# Shaping a Minibinder Against Formylmethanofuran Dehydrogenase Subunit C

The target is formylmethanofuran dehydrogenase subunit C from Planctomycetia, possibly a single domain of it.

Target sequence: MTGGTILVDGNAGNETGCTMRRGLIAIGGSAGDMVGFNMIAGTVFVFGECGIRPGAGMRRGTLGLLGPNPPQLLPTFRYASTYQPQVVRLMLRTLRDKGLRLDESLFDAEFDLYHGDLVALGKGEVLFRHSVAV

Starting 81-residue minibinder: MEKIKISGKDFELEFDLDNDSYKPSLFPGSQFTVVFEDDGKKTRIFISLDSPDDLDMIRQLANIIKSQIKKGLKKLKVEEN

Folding the sequences together gives this model.
Amino acid sequence: MTGGTILVDGNAGNETGCTMRRGLIAIGGSAGDMVGFNMIAGTVFVFGECGIRPGAGMRRGTLGLLGPNPPQLLPTFRYASTYQPQVVRLMLRTLRDKGLRLDESLFDAEFDLYHGDLVALGKGEVLFRHSVAV
Amino acid sequence: MEKIKISGKDFELEFDLDNDSYKPSLFPGSQFTVVFEDDGKKTRIFISLDSPDDLDMIRQLANIIKSQIKKGLKKLKVEEN
């Protein structure tokens, strides 16, 4: 269930995590369009900006799109909840320890969870950093 | 036909830019860092592979490396842990 790990201190391109089946990819900077396209399982974090249509066709797995400007999700994703999962906090600590420069406010943040892509299996998870409005 | 070879003590990976191909080491579990440099700015990619036959993660790595090369990065270097 674990699989390998790829950590990028920098940017990545389009279709990061495309058809991914297991493991972890963390992009410290920005990624391109179609992050997690047809993802089967595994986990991708992007801490900078990402492009359009993240998670299109994803079946299972997790996309943490945790940059300051979350992208618009396809209409085939549904909001589920807002929470701070313990696993994400542990992963953030590990990534920081391995040299990714993370916004420290993420460690106290909550995340908005969406499920999709409903055109596929619909068991995938997309996390956005929850924006606290006044 | 352009191929990129990444090798170290316990592994050897060969990427064809048109295909995701992989020639495993005999001792999986290696960790290494690939460094790309452009105008003094470095992009570091840390990789930890559970198994030499984890073709999924090798394909993911190949895609990320291709994106660095297509950005015109001029230097590739492997650092072992």

The site consists of the target's Thr5–Asp9 strand, the neighboring loops and the strand bearing Ile25. Binder residues 44–48 pair with Thr5–Asp9 through backbone hydrogen bonds. A short binder loop passes the target's Gly3, and a helix then covers its Ile6, Val8 and Ile25. All structures and binding outcomes here are computed, not measured. Each mutant is built from the current lead, the best design so far, and compared with it.

## The paired strand and adjoining loop

Ile45→Trp + Phe46→Gln + Asp50→Ser + Gln68→Ser is inferior by the score. Trp45 still touches the target's Val8, but Gln46 trades nonpolar packing on Leu7 for a hydrogen bond to the Lys98 backbone. The two serines lose hydrogen bonds to the target's Gly3 and Asn11. Any of these changes could contribute, and the starting design stays.

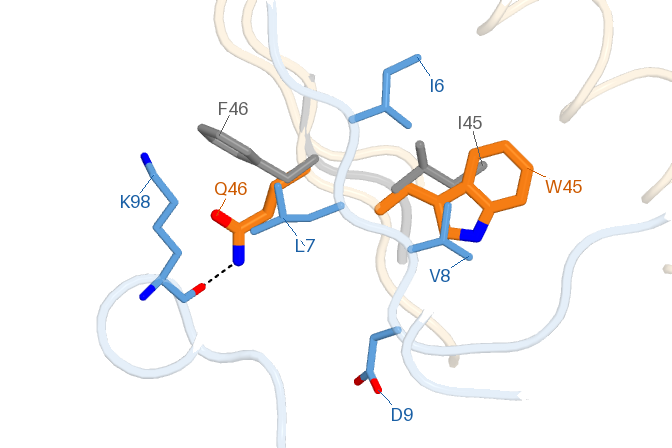
Phe46→Gln and Ile45→Trp beside target Leu7, Val8 and Lys98, with old side chains gray, new ones orange and target residues blue. Only one of the repeated predictions is pictured each time, with dashes for its possible hydrogen bonds; the discussion ignores those that don't recur across predictions.

Val35→Ile + Ile47→Val + Asp50→Pro + Asp56→Ser is superior by the score and becomes the current lead. Pro50 gives up the hydrogen bond to the target's Gly3 but lies against both Gly3 and Gly4, whose lack of side chains may suit its ring. Ser56 keeps the aspartate's contacts with target Arg21. Position 47 only grazes the target, and position 35 makes no lasting contact.

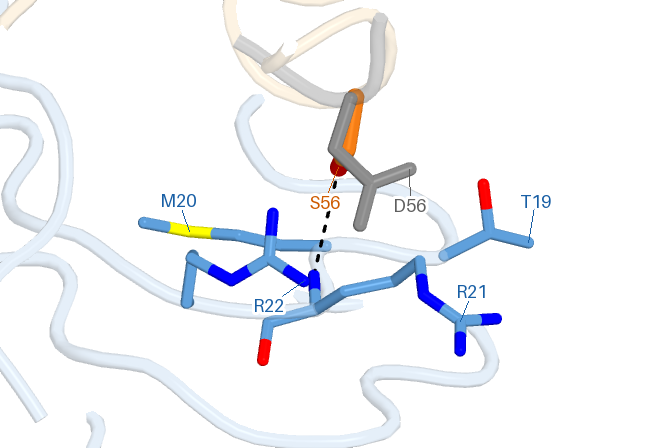
Asp56→Ser beside target Thr19, Met20, Arg21 and Arg22.

Arg44→Ile + Val47→Asp + Leu49→Gln scores as far inferior and is discarded. No reliable complex is predicted. Val47 and Leu49 hardly touch the target in the lead, so making them polar may instead disturb the binder's own strand.

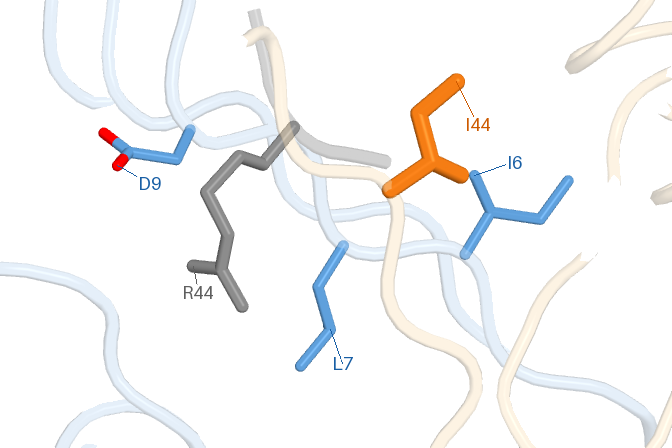
Arg44→Ile, overlaid on the earlier design's pose, near target Ile6, Leu7 and Asp9.

## The helix at position 60

Gln60→Asn is about level by the score, so the lead is unchanged. The shorter amide still hydrogen-bonds to the backbone of target Gly17 and Cys18 and rests against Gly17 and Ile25. Either length appears to serve.

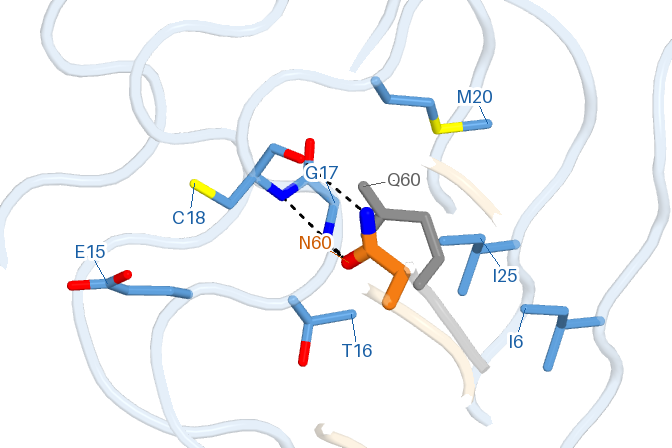
Gln60→Asn among target Gly17, Cys18 and Ile25.

Phe27→Leu + Gln60→Asn + Lys71→Ser proves superior, and all three replacements are carried forward. Asn60 makes the same contacts as before, Leu27 has no consistent target contact, and Ser71 loses the lysine's faint touch on target Asn11 and Ala12. Elsewhere, binder Ser51 gains hydrogen bonds to the target's Thr2. Since Asn60 alone was neutral, the gain probably involves the other replacements, perhaps indirectly.

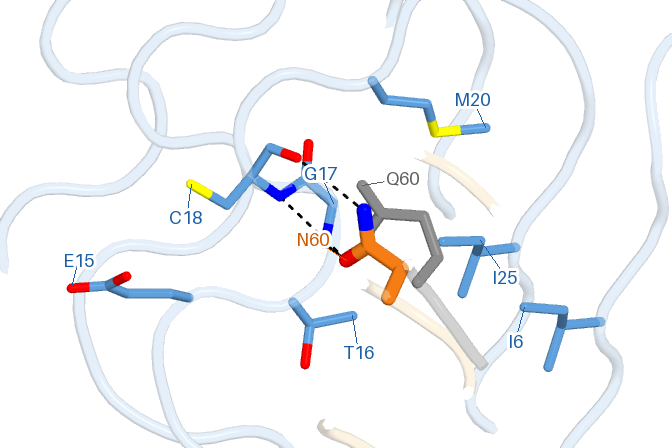
Gln60→Asn near target Ile6, Gly17, Cys18 and Ile25.

## Where strand and helix meet the target

Arg44→Leu + Phe46→Ile + Ser51→Asp is inferior and is set aside. Strand pairing survives, but the smaller Ile46 no longer packs against target Leu7. Asp51 exchanges the bonds to target Thr2 for a salt bridge with Arg22. Both replacements tried at position 46 have lost the Leu7 packing, suggesting that the ring is useful.

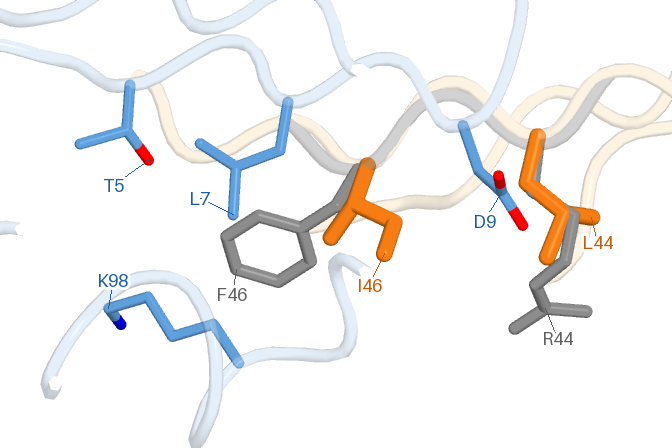
Phe46→Ile and Arg44→Leu opposite target Thr5, Leu7 and Asp9.

By the score, Arg44→Ile + Val47→Leu + Leu49→Tyr + Ile64→Met is far inferior, leaving the lead in place. Ile44 keeps its backbone pairing, and Tyr49 only brushes target Gly4. Leu47 now reaches target Ile6, while Met64 shifts from Ile6 and Val8 to Ile6 and Ile25. Binder Leu61 loses Ile6 and Ser51 loses Thr2, so the longer side chains may be crowding the interface.

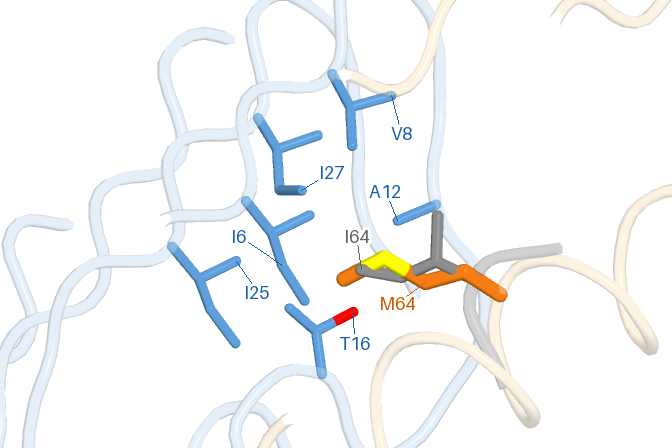
Ile64→Met over target Ile6, Val8 and Ile25.

Phe46→Tyr + Asp53→Tyr + Leu61→Arg is far inferior by the score and is dropped. The binder has no dependable placement. In the lead, Phe46 covers target Leu7, Asp53 touches Met1, and Leu61 sits on Ile6. A charge against that nonpolar Ile6 is a plausible cause, though it is not tested alone.

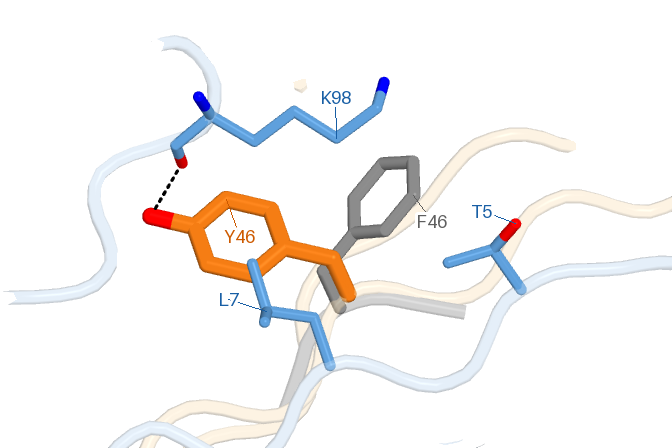
Phe46→Tyr near target Thr5, Leu7 and Lys98.

Val47→Ile + Asp53→Leu + Ser56→Asp + Met57→Arg comes out far inferior and is not kept. Its docking is too uncertain to assign contacts. Ile47 and Asp56 were both accommodated in the starting design, so suspicion falls on the other two. Arg57 is the likelier problem, since it puts a charge where methionine fits among target Gly4, Ile6, Met20, Gly23 and Ile25.

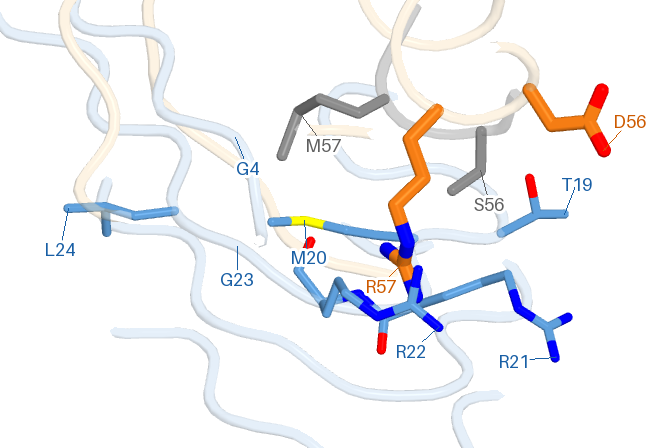
Met57→Arg and Ser56→Asp, overlaid on the earlier design's pose, near target Gly4, Met20, Arg21 and Gly23.

## The loop and the helix face

Ser51→Thr + Ser56→Trp + Asn60→Ile + Ser67→Gln is inferior by the score, and the lead stands. Trp56 spreads over target Met20–Arg22, Gln67 meets Ala12 and Gly13, and Thr51 bonds to Arg22 instead of Thr2. Ile60 packs on target Ile6 and Ile25 but cannot make the amide's hydrogen bonds. Binder Leu61 also leaves Ile6. The added surface may not repay these losses.

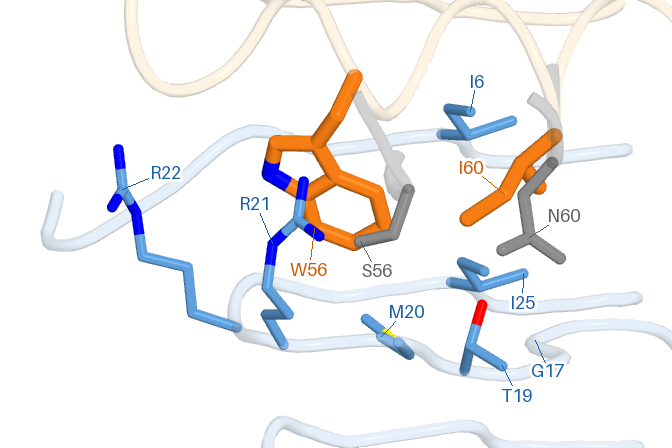
Asn60→Ile and Ser56→Trp near target Ile6, Gly17, Met20, Arg21 and Ile25.

The mutant Arg44→His + Pro50→Lys + Asn60→Asp is far inferior and goes no further. His44 adds contacts with target Asp9, but Lys50 loses proline's fit against Gly4. Asp60 keeps a bond to target Gly17 and loses the one to Cys18, possibly because a carboxylate cannot donate hydrogen bonds as an amide does. Binder Leu61 again comes off Ile6.

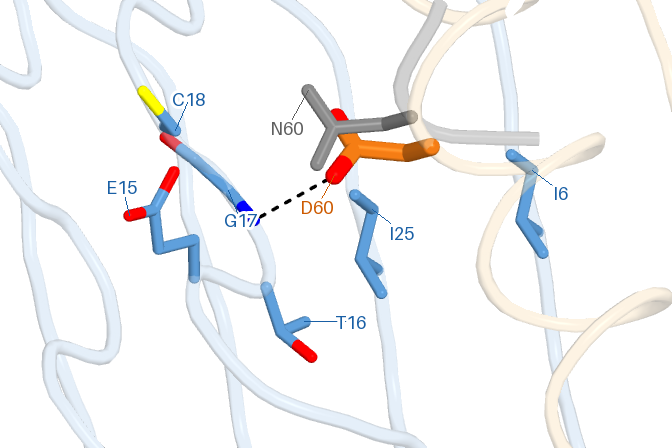
Asn60→Asp beside target Gly17, Cys18 and Ile25.

Ser48→Thr + Pro50→Gly + Asp53→Gln + Asp54→Glu scores as inferior, so the lead holds. Thr48 stays paired with target Thr5, but Gly50 scarcely reaches Gly4 and Gln53 leaves Met1. Glu54 swaps a salt bridge with target Arg22 for contacts with Gly3 and Gly4. Replacing rigid proline with flexible glycine may loosen the loop, and binder Leu61 and Ser51 lose their target contacts too.

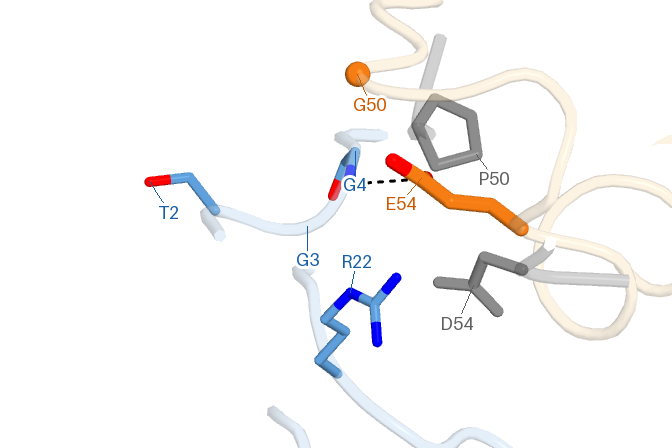
Asp54→Glu and Pro50→Gly near target Gly3, Gly4 and Arg22.

## The scaffold and the interface rim

Pro24→Val is superior by the score and becomes the current lead. Neither residue makes sustained contact with the target. Valine suits a strand better than proline does, so it may steady the binder's sheet. Binder Phe46 gains packing on target Thr5 and Pro50 regains Gly3, while Ile64 leaves Ile6. The Ser51 bonds to target Thr2 disappear, suggesting that they are dispensable.

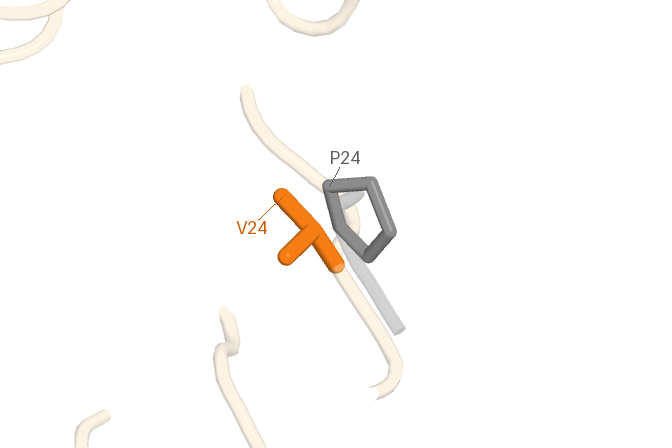
Pro24→Val, with no target residue close enough to draw.

Asp10→Asn + Asn63→Lys + Ser67→Asp leaves the score essentially unchanged and is not adopted. Lys63 now lies against target Glu15, and Asp67 packs on Ala12 and Gly13 and bonds to the Gly13 backbone. Asn10 has no regular target contact. These rim contacts may offer little over contact with water.

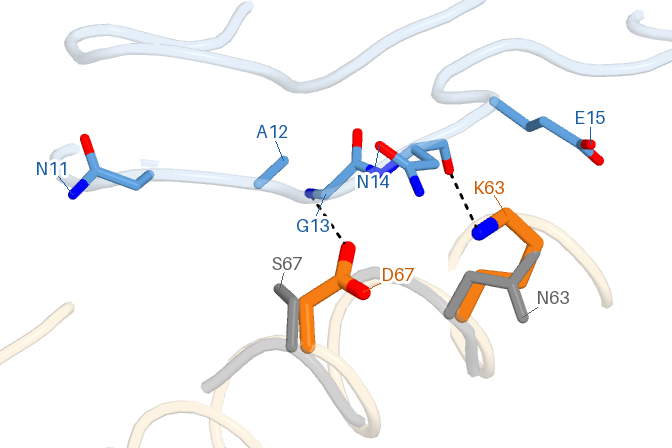
Ser67→Asp and Asn63→Lys beside target Ala12, Gly13 and Glu15.

Asp38→Lys + Ser67→Asp + Gln68→Tyr is inferior and is rejected. Tyr68 retains a hydrogen bond to the target's Asn11 backbone and adds packing on Val8 and Asn11. Asp67 only skims Gly13 here, and Lys38 has no persistent target contact. The contacts do not explain the decline.

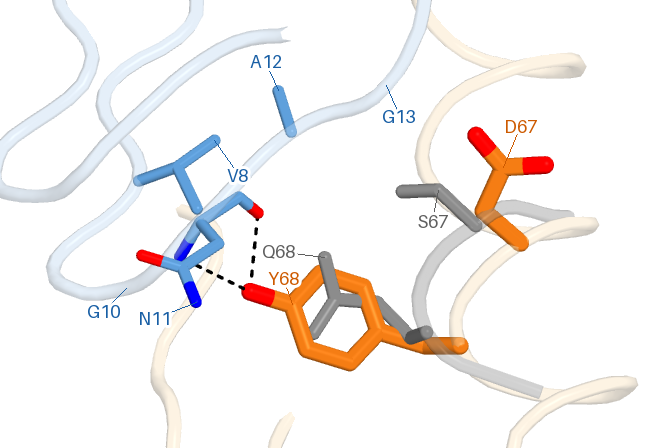
Gln68→Tyr and Ser67→Asp near target Val8, Asn11 and Gly13.

Gly29→Lys is inferior by the score, so glycine stays. Position 29 makes no stable contact with the target, yet binder Phe46 loses its packing on target Thr5. Glycine may permit a backbone shape that helps position the sheet.

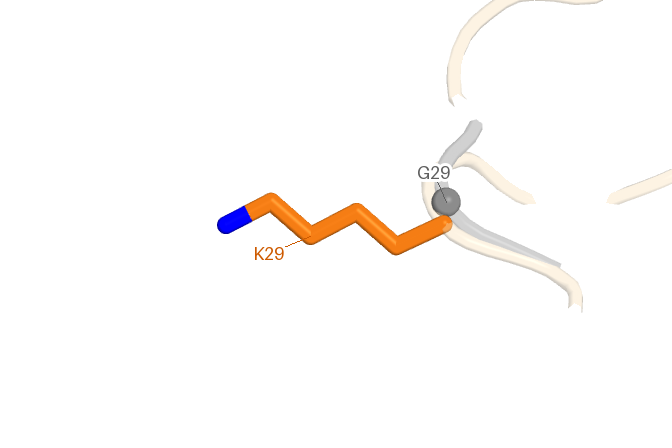
Gly29→Lys, with no target residue near enough to show.

## What this target asks of a binder

The best design carries Pro24→Val + Phe27→Leu + Val35→Ile + Ile47→Val + Asp50→Pro + Asp56→Ser + Gln60→Asn + Lys71→Ser. It is far superior to the start by the score, and its interface is predicted with confidence.

Final sequence: MEKIKISGKDFELEFDLDNDSYKVSLLPGSQFTVIFEDDGKKTRIFVSLPSPDDLSMIRNLANIIKSQIKSGLKKLKVEEN

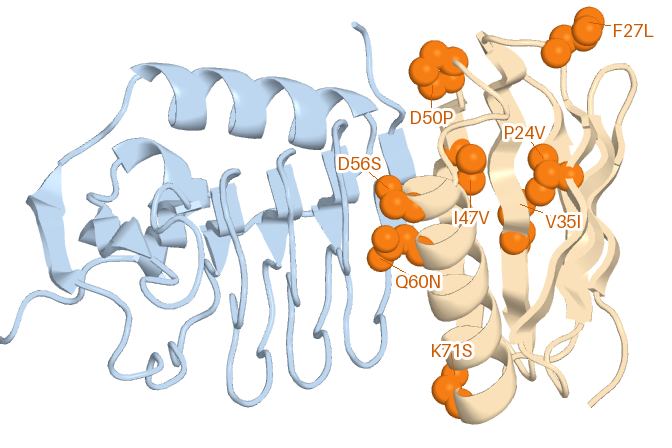
The final complex, with the target pale blue, the binder pale orange and side chains that differ from the start as orange spheres.

The predictions favor a binder strand whose positions 44, 46 and 48 pair with the backbone of target Asp9, Leu7 and Thr5. Nonpolar side chains flank this pairing: Ile45 on target Val8, Phe46 on Thr5 and Leu7, and Pro50 on Gly3 and Gly4. On the helix, they favor aliphatic Met57, Leu61 and Ile64 over the target's Ile6, Val8 and Ile25 patch. A neutral amide at position 60, either Asn or Gln, bonds to the backbone of target Gly17 and Cys18, and Gln68 bonds to that of Asn11. Behind the interface, valine at position 24 and glycine at 29 are preferred.

The predictions argue against charges at binder positions 47, 57, 60 and 61, against losing the rings at 46 and 50, and against crowding target Ile6. These warnings come from combined replacements, so individual blame remains uncertain. Extra rim contacts bring no predicted gain in the mutants tried.